# A three-helix minibinder against a Pseudomonas PilZ domain protein

## The starting design and how it sits

The target is a PilZ domain-containing protein from Pseudomonas, possibly a single domain of it, and the binder is a 67-residue miniprotein. Every structure and binding effect described here is computed, and none is measured.

Target sequence: MRQHRRVTFRNQFRVRVLLRENDELLGYAGDISFGGFRLISDAPIEAGSELALCLKIREAEDHTRYIDVDVVCQWSRANPKRDNFEAGMALDGPCVAFAEYVRTLGAAREARV

Starting binder: QNEEELYSADFLWYMIDLVDDEAERGGNRRMFEKAKRELRRFIRRSSSSIVRYIARELIKYIDELMQ

Structure prediction before any mutation:
Amino acid sequence: MRQHRRVTFRNQFRVRVLLRENDELLGYAGDISFGGFRLISDAPIEAGSELALCLKIREAEDHTRYIDVDVVCQWSRANPKRDNFEAGMALDGPCVAFAEYVRTLGAAREARV
Amino acid sequence: QNEEELYSADFLWYMIDLVDDEAERGGNRRMFEKAKRELRRFIRRSSSSIVRYIARELIKYIDELMQ
């Protein structure tokens, strides 16, 4: 079902991606699915890299959810139009918290109708 | 320093929420103009390319809301 309602800006940039070892902001996540997500960053990520990340998810009223995920970078490319980089990240093993979060994204979209 | 980046990211999230909340209320043009001015100031101060990118995208989003 295609919806023409405005996608809120908060929804597109809701998920910040941090390196777990030093809390460095790596970028933000989009296209989130059970298998992984697309990282938008200001630094190139080498394909094949294994990363330990923390997804910092801003929810309503300053509530923040943190999800630790281990991922493998499947591909990376420059985005010269935006002067940044994109990378496809696949989960490196099961993560219940991530799967539960993805499930809430589907449910939340249905509830907002 | 990481502290400047952390403060910049927190401000950006505050502005994102402010804009989306205002849009949900019907979108006051004066509020949107003020938000764009604050975002332009923020962009000039930020040293993070990803933070500046997101802020510029938010300005474009505001412009679309004001059409």

The binder meets the target with its first and third helices. The first runs past the target's Phe9, Arg10, Phe13, Arg16 and Arg58. The third also covers Phe9 and Phe13, and reaches Tyr28, Ile40, Ser41, Asp42 and Arg82 on the target. Each variant is compared with the parent, the best design up to that point.

## The middle of the interface

What follows from Tyr53→Glu in the binder's third helix? The tyrosine lies against the target's Tyr28 and Arg82. Predicted affinity falls, and the variant has no reliable pose. Glutamate could in principle pair with the arginine, but probably cannot replace the ring's broad contact surface.

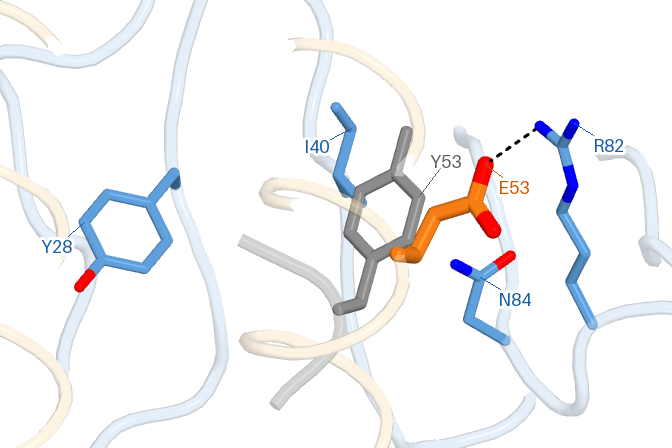
Tyr53→Glu near the target's Tyr28, Ile40, Arg82 and Asn84, with the old side chain gray, the new one orange and target residues blue. In every panel, a dashed line is a polar contact in that particular model; the text follows the consensus of the predictions, so the two can differ.

How does the binder fare with Trp13→Glu and Ser49→Gly? The tryptophan, in the first helix, rests on the target's Phe13, Arg16 and Arg58, while the serine, at the start of the third, hydrogen-bonds to the target's Asp42. Predicted affinity rises, and this variant becomes the parent. Glu13 forms salt bridges with the target's Arg16 and Arg58 and a hydrogen bond with its Tyr28, and Gly49 holds Asp42 through the backbone. The binder's Asp10 also gains a salt bridge to the target's Arg16. An acid seems to suit this basic patch, though either mutation could account for the gain.

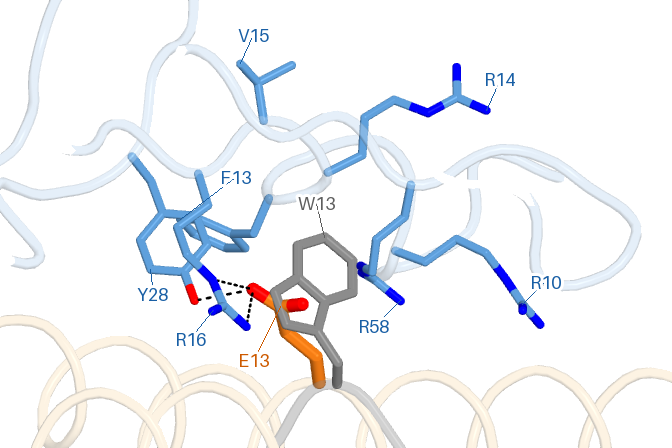
Trp13→Glu among the target's Phe13, Arg16, Tyr28 and Arg58.

What about Glu13→Asp with Tyr61→Arg? The binder's glutamate links the target's Arg16, Arg58 and Tyr28, and its tyrosine, late in the third helix, leans on the target's Phe9. Predicted affinity falls sharply. Asp13 keeps the salt bridges but loses Tyr28, and Arg61 still touches Phe9. The shorter acid may lack reach, or arginine may be a poor partner for a phenylalanine flanked by positive charge.

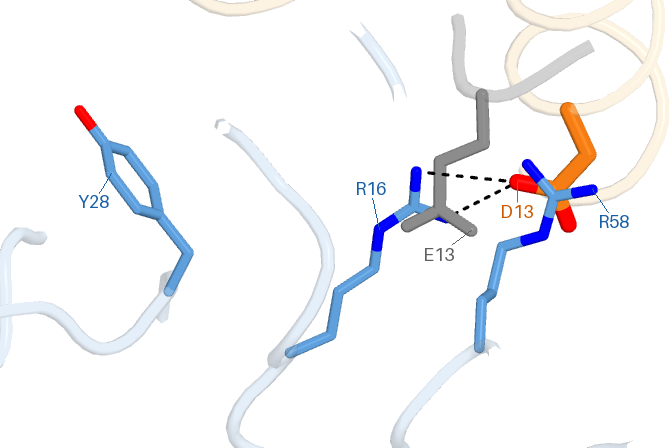
Glu13→Asp beside the target's Arg16, Tyr28 and Arg58.

## Around the target's Phe9

What happens when Ile16→Leu is paired with Leu58→Ile? The binder's Ile16, in the first helix, sits against the target's Phe9 and Arg10, and its Leu58, in the third, also meets Phe9. Predicted affinity falls steeply, with no dependable pose. Both mutations preserve size and hydrophobicity but move a branch point, which suggests that shape matters here.

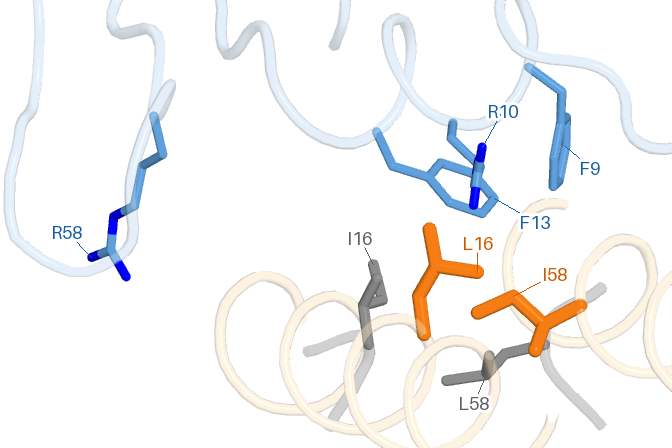
Ile16→Leu and Leu58→Ile near the target's Phe9, Arg10, Phe13 and Arg58.

And Ile16→Leu alone? This replaces the same contact with the target's Phe9 and Arg10 while leaving the binder's Leu58 in place. Again predicted affinity falls a long way and the pose is unresolved, so this mutation is enough by itself. Isoleucine, which branches close to the backbone, probably fits a space that leucine cannot.

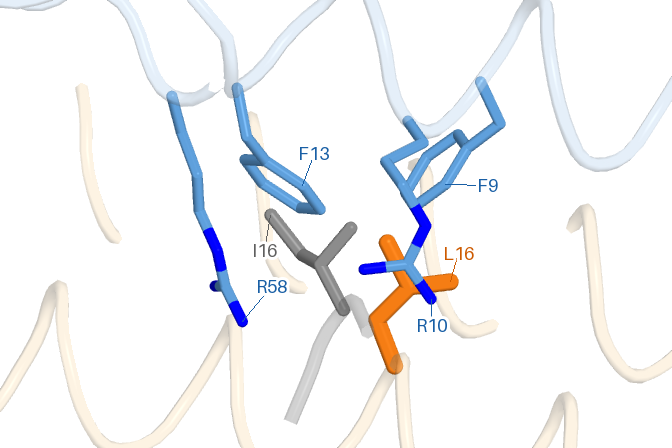
Ile16→Leu near the target's Phe9, Arg10, Phe13 and Arg58.

How does Leu58→Ile behave alongside Tyr53→Phe? In the parent, the binder's leucine touches the target's Phe9, and its tyrosine touches the target's Phe13 and hydrogen-bonds to Arg82. The fall in predicted affinity is large. The binder shifts, bringing Ile58 to the target's Phe13 and Phe53 to its Tyr28, Ile40, Ser41, Asp42 and Asn84. The binder's Glu13 loses Tyr28. Altered packing around Phe9 may cause the slide, but neither mutation is isolated.

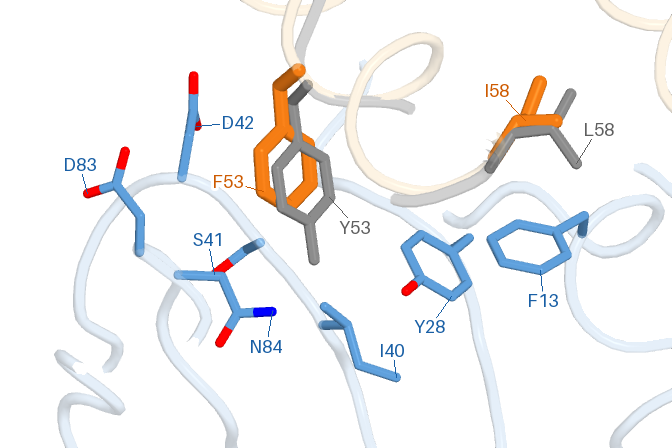
Tyr53→Phe and Leu58→Ile near the target's Phe13, Tyr28, Ile40 and Asp42, with the old binder laid onto the new pose.

## The target's arginines and aromatic rings

What do Glu5→Asn and Glu13→Trp do to the first helix? The binder's Glu5 lies near a like charge, the target's Glu24, and its Glu13 engages the target's Arg16, Arg58 and Tyr28. Predicted affinity falls. Asn5 only brushes the target's Leu25. Trp13 touches the target's Arg14, Arg16, Lys56 and Arg58 and hydrogen-bonds to the backbone of its Phe13. The lost charge pairing probably outweighs any relief from repulsion.

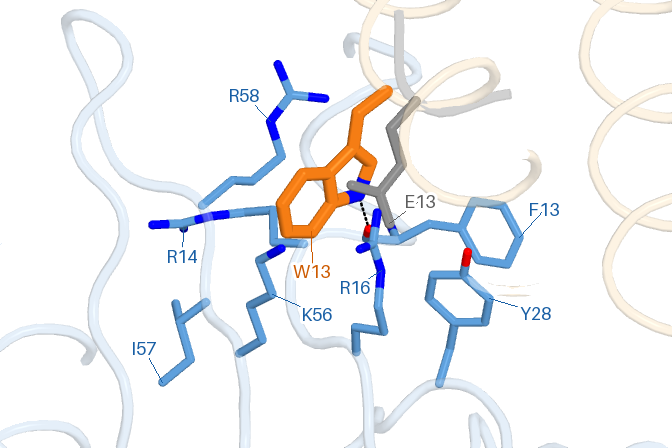
Glu13→Trp among the target's Phe13, Arg14, Arg16, Lys56 and Arg58.

Where does Tyr53→His lead? The binder's tyrosine contacts the target's Phe13 and Arg82, with a hydrogen bond to the latter. Predicted affinity is about the same, and the parent stays. His53 lies against the target's Arg82 and Asn84 without that bond. Given the glutamate result, a flat ring seems to matter more than the hydroxyl.

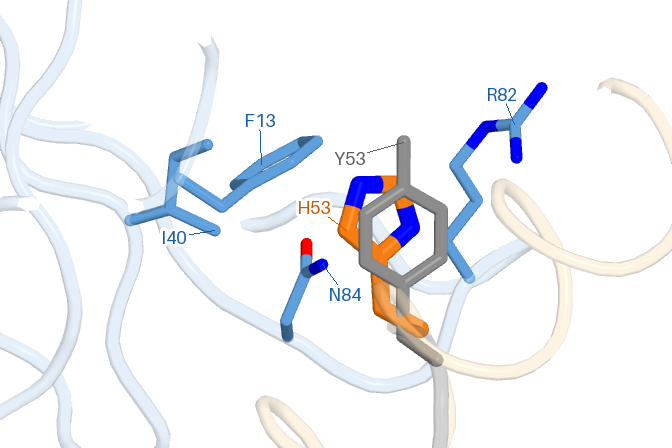
Tyr53→His beside the target's Phe13, Ile40, Arg82 and Asn84.

What comes of Ser48→Glu with Ile54→Leu? The serine, in the loop before the binder's third helix, hydrogen-bonds to the target's Asp42, and the isoleucine nestles among the target's Phe9, Phe13 and Tyr28. Predicted affinity falls markedly. Glu48 hardly reaches Asp42, Leu54 loses Phe9, and the backbone bonds from the binder's Gly49 and Ile50 to Asp42 disappear. Repulsion between the acids and a poorer aromatic fit are both plausible causes.

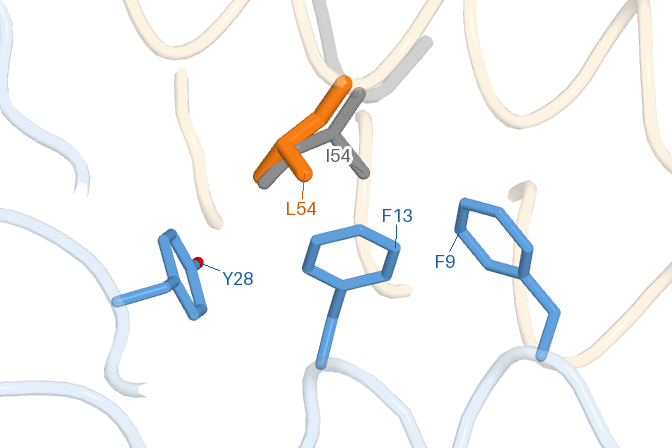
Ile54→Leu among the target's Phe9, Phe13 and Tyr28.

What is the effect of Glu13→Arg with Glu57→Gln? The binder's Glu13 pairs with the target's Arg16 and Arg58, and its Glu57, in the third helix, touches the target's Phe9. Here predicted affinity falls. Gln57 keeps Phe9 and adds the target's Phe13, but Arg13 puts a positive charge beside the arginines, and the backbone bonds to the target's Asp42 are lost. Repulsion is the likeliest explanation.

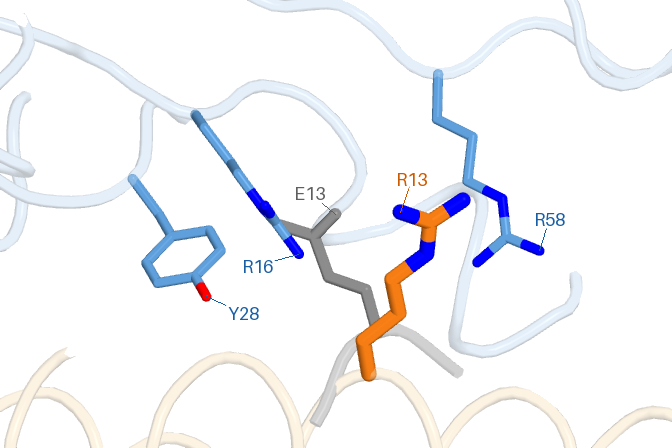
Glu13→Arg beside the target's Arg16, Tyr28 and Arg58.

## The edges of the interface and beyond

How do Tyr14→Asp and Glu64→Ala turn out? These residues, in the binder's first and third helices, have no lasting contact with the target. Predicted affinity rises, and both mutations pass into the new parent. Neither new residue holds a steady contact either, so the contacts do not explain the gain.

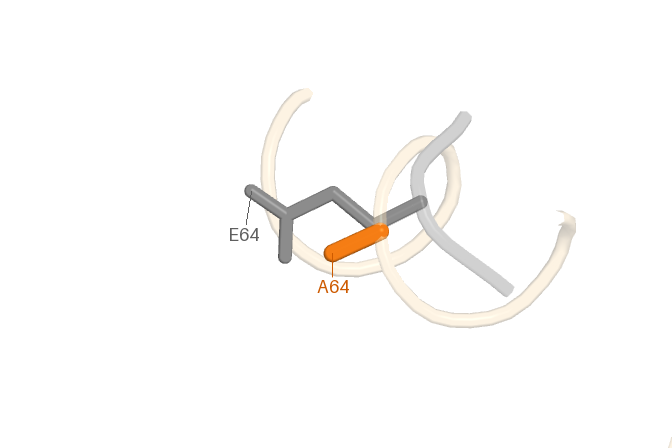
Glu64→Ala, with no target residue close enough to draw.

What if Glu13→Trp is combined with Phe32→Tyr? The binder's glutamate bonds to the target's Arg16, Arg58 and Tyr28, while its phenylalanine, in the second helix, makes no steady contact. Predicted affinity falls heavily. Trp13 rests on the target's Phe13, Arg14, Arg16 and Arg58, and Tyr32 stays out of the interface. Losing the acid is again a likely cause, though Tyr32 could also disturb the binder's fold.

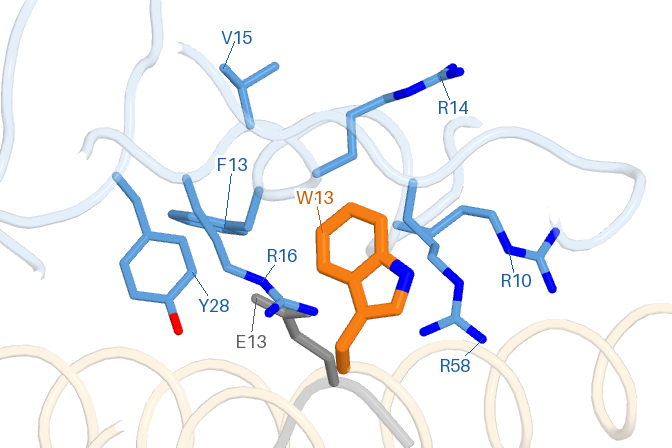
Glu13→Trp among the target's Phe13, Arg14, Arg16, Tyr28 and Arg58.

What does Ser8→Asp bring? This serine in the binder's first helix has no regular partner on the target. Predicted affinity rises, making this variant the parent. Asp8 has no regular partner either, and the binder's Glu13 loses its salt bridge to the target's Arg58. Long-range attraction to the basic surface might help, but the contacts offer no explanation.

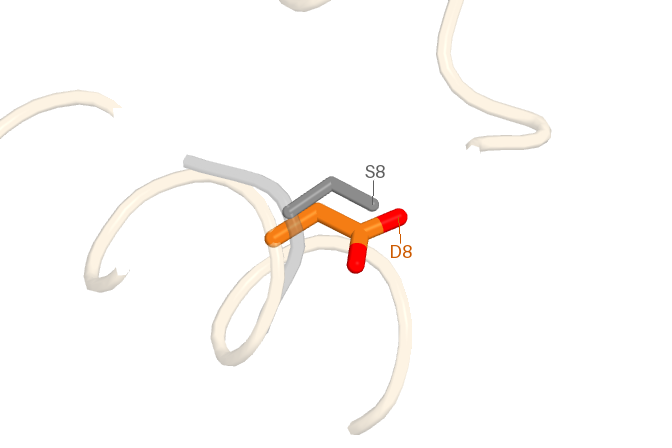
Ser8→Asp, with no target residue near enough to show.

How does the design respond to Glu5→His and Ile50→Ala? The binder's Glu5 grazes the target's Leu25. Its Ile50, early in the third helix, covers the target's Ile40, Ser41 and Asp42 and bonds to Asp42 through the backbone. Predicted affinity barely moves, and neither mutation is kept. His5 settles against Leu25, while Ala50 retains Ile40, Ser41 and the backbone bond. Bulk at position 50 seems dispensable, unless the histidine offsets its loss.

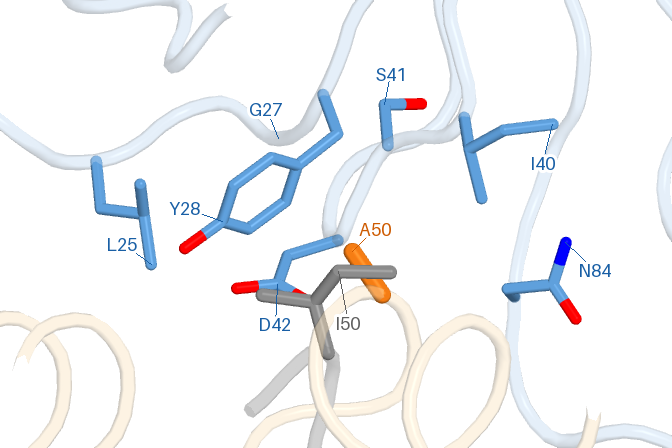
Ile50→Ala near the target's Tyr28, Ile40, Ser41 and Asp42.

What about Leu6→His with Tyr53→Phe? The leucine, early in the binder's first helix, lightly touches the target's Arg16, Leu18, Asp23 and Leu25, and the tyrosine now lies against the target's Ile40 and Arg82. Predicted affinity holds roughly steady, so the parent is unchanged. His6 hydrogen-bonds to Arg16 and the backbone of Asp23 and rests on Leu18, while Phe53 keeps Arg82. The new bonds may merely replace bonds to water, and position 53 again appears able to do without its hydroxyl.

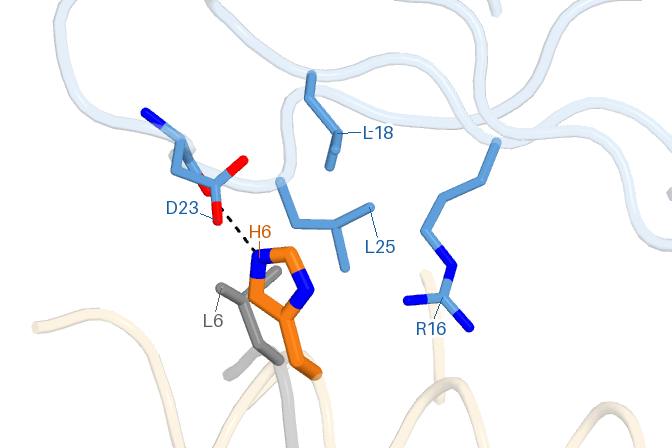
Leu6→His beside the target's Arg16, Leu18, Asp23 and Leu25.

## The hydrophobic center

How does Ile16→Leu fare in the current parent? The binder's isoleucine still sits against the target's Phe9 and Arg10. Predicted affinity falls sharply, and no trustworthy pose emerges. The mutations adopted since the earlier test apparently leave the demand for this shape intact.

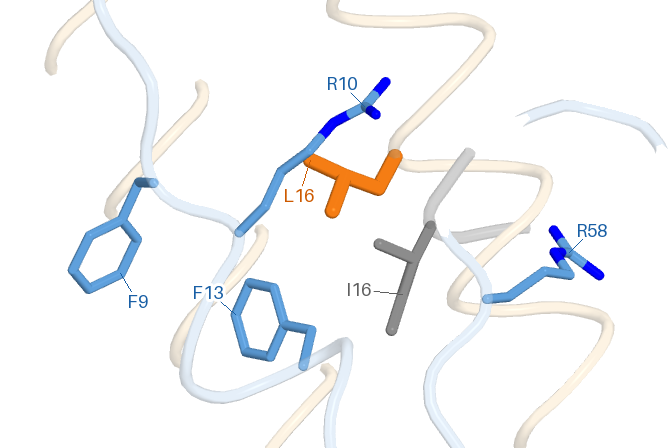
Ile16→Leu close to the target's Phe9, Arg10, Phe13 and Arg58.

And with Ile16→Leu and Tyr53→Phe together? The binder's isoleucine meets the target's Phe9 and Arg10, and its tyrosine meets the target's Ile40 and Arg82. A large fall in predicted affinity follows. The pose shifts, taking Leu16 to the target's Phe13 and Phe53 to its Ile40 and Asn84. The binder's Asp20 loses its hydrogen bonds to the backbone of the target's Phe9 and Arg10. Leucine is the likelier cause, since it does comparable harm alone.

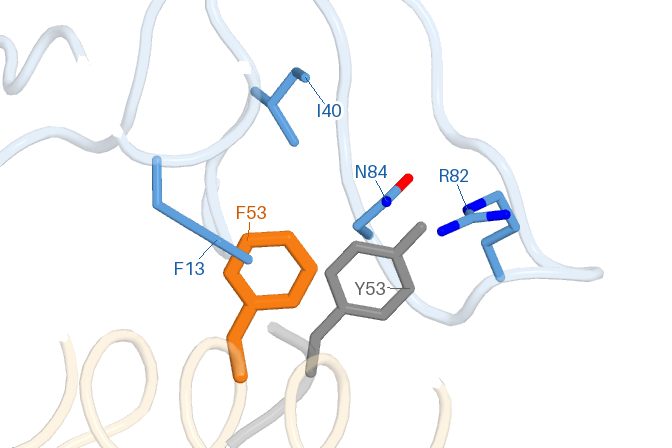
Tyr53→Phe near the target's Phe13, Ile40, Arg82 and Asn84.

What results from Ala9→Met with Tyr61→Arg? The alanine, in the binder's first helix, skims the target's Arg16, Leu25 and Tyr28, and the tyrosine rests on the target's Phe9 and hydrogen-bonds to its backbone. Predicted affinity falls substantially. Met9 presses against Leu25 and Tyr28, while Arg61 touches Phe9 without the hydrogen bond. Both variants carrying Arg61 fare much worse, which casts suspicion on it, although methionine may also crowd the interface.

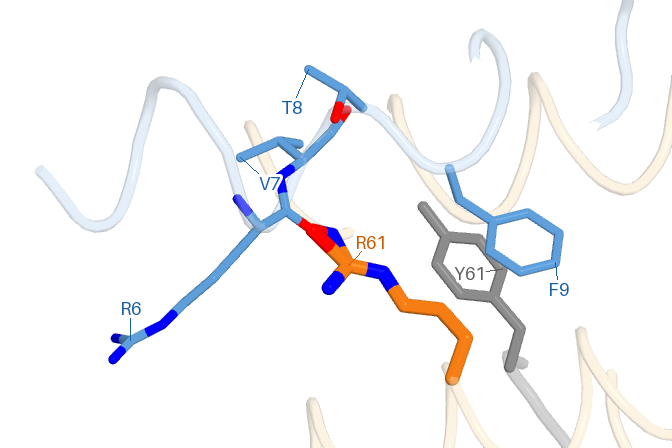
Tyr61→Arg beside the target's Arg6, Val7, Thr8 and Phe9.

What does Ile54→Val do? The binder's isoleucine sits among the target's Phe9, Phe13 and Tyr28. Predicted affinity is essentially unchanged, and the parent stays. Val54 keeps the same partners, whereas leucine lost Phe9, suggesting that branching near the backbone matters more than length.

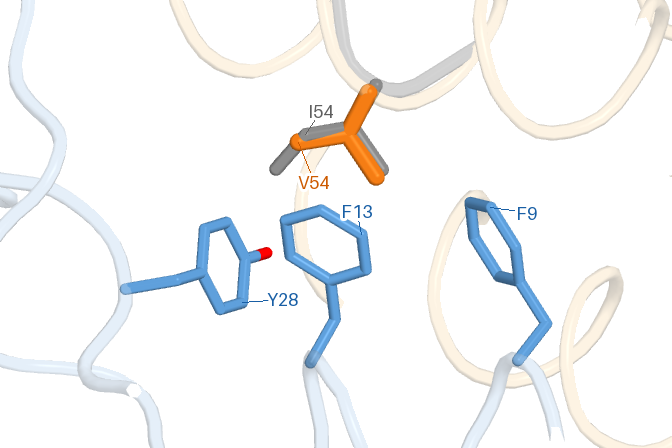
Ile54→Val among the target's Phe9, Phe13 and Tyr28.

## The final design

The best design carries Ser8→Asp, Trp13→Glu, Tyr14→Asp, Ser49→Gly and Glu64→Ala. Its predicted affinity is far above that of the starting design, and its interface is modelled with confidence.

Final binder: QNEEELYDADFLEDMIDLVDDEAERGGNRRMFEKAKRELRRFIRRSSSGIVRYIARELIKYIDALMQ

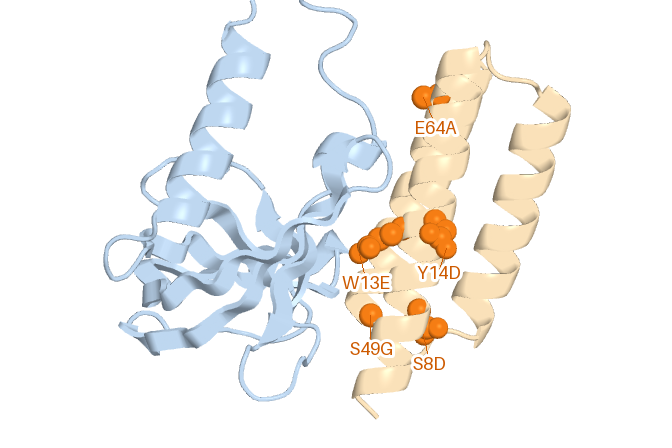
The final complex, with the target pale blue, the binder pale orange and the side chains that differ from the start as orange spheres.

## What this target wants from a binder

The predictions favor a closely fitted hydrophobic center around the target's Phe9, Phe13 and Tyr28, supplied by the binder's Ile16, Ile54, Leu58 and Tyr61. Position 16 has the clearest preference, for isoleucine over leucine. Position 54 accepts isoleucine or valine, and position 53 favors a ring beside the target's Arg82.

They also favor acids along the binder's first helix. Asp10 pairs with the target's Arg16 and Lys56, and Glu13 with its Arg16 and Tyr28. The binder's Asp17, Asp21 and Glu24 meet the target's Arg10, while Asp20 holds the backbone of Phe9 and Arg10. On the third helix, the backbone of Gly49 and Ile50 binds the target's Asp42. The mutations at binder positions 8, 14 and 64 accompany predicted gains without steady contacts.

The computed results argue most directly against leucine at binder position 16 and glutamate at 53. On evidence from paired mutations only, they also discourage tryptophan, arginine or aspartate at 13, glutamate at 48, leucine at 54, isoleucine at 58 and arginine at 61.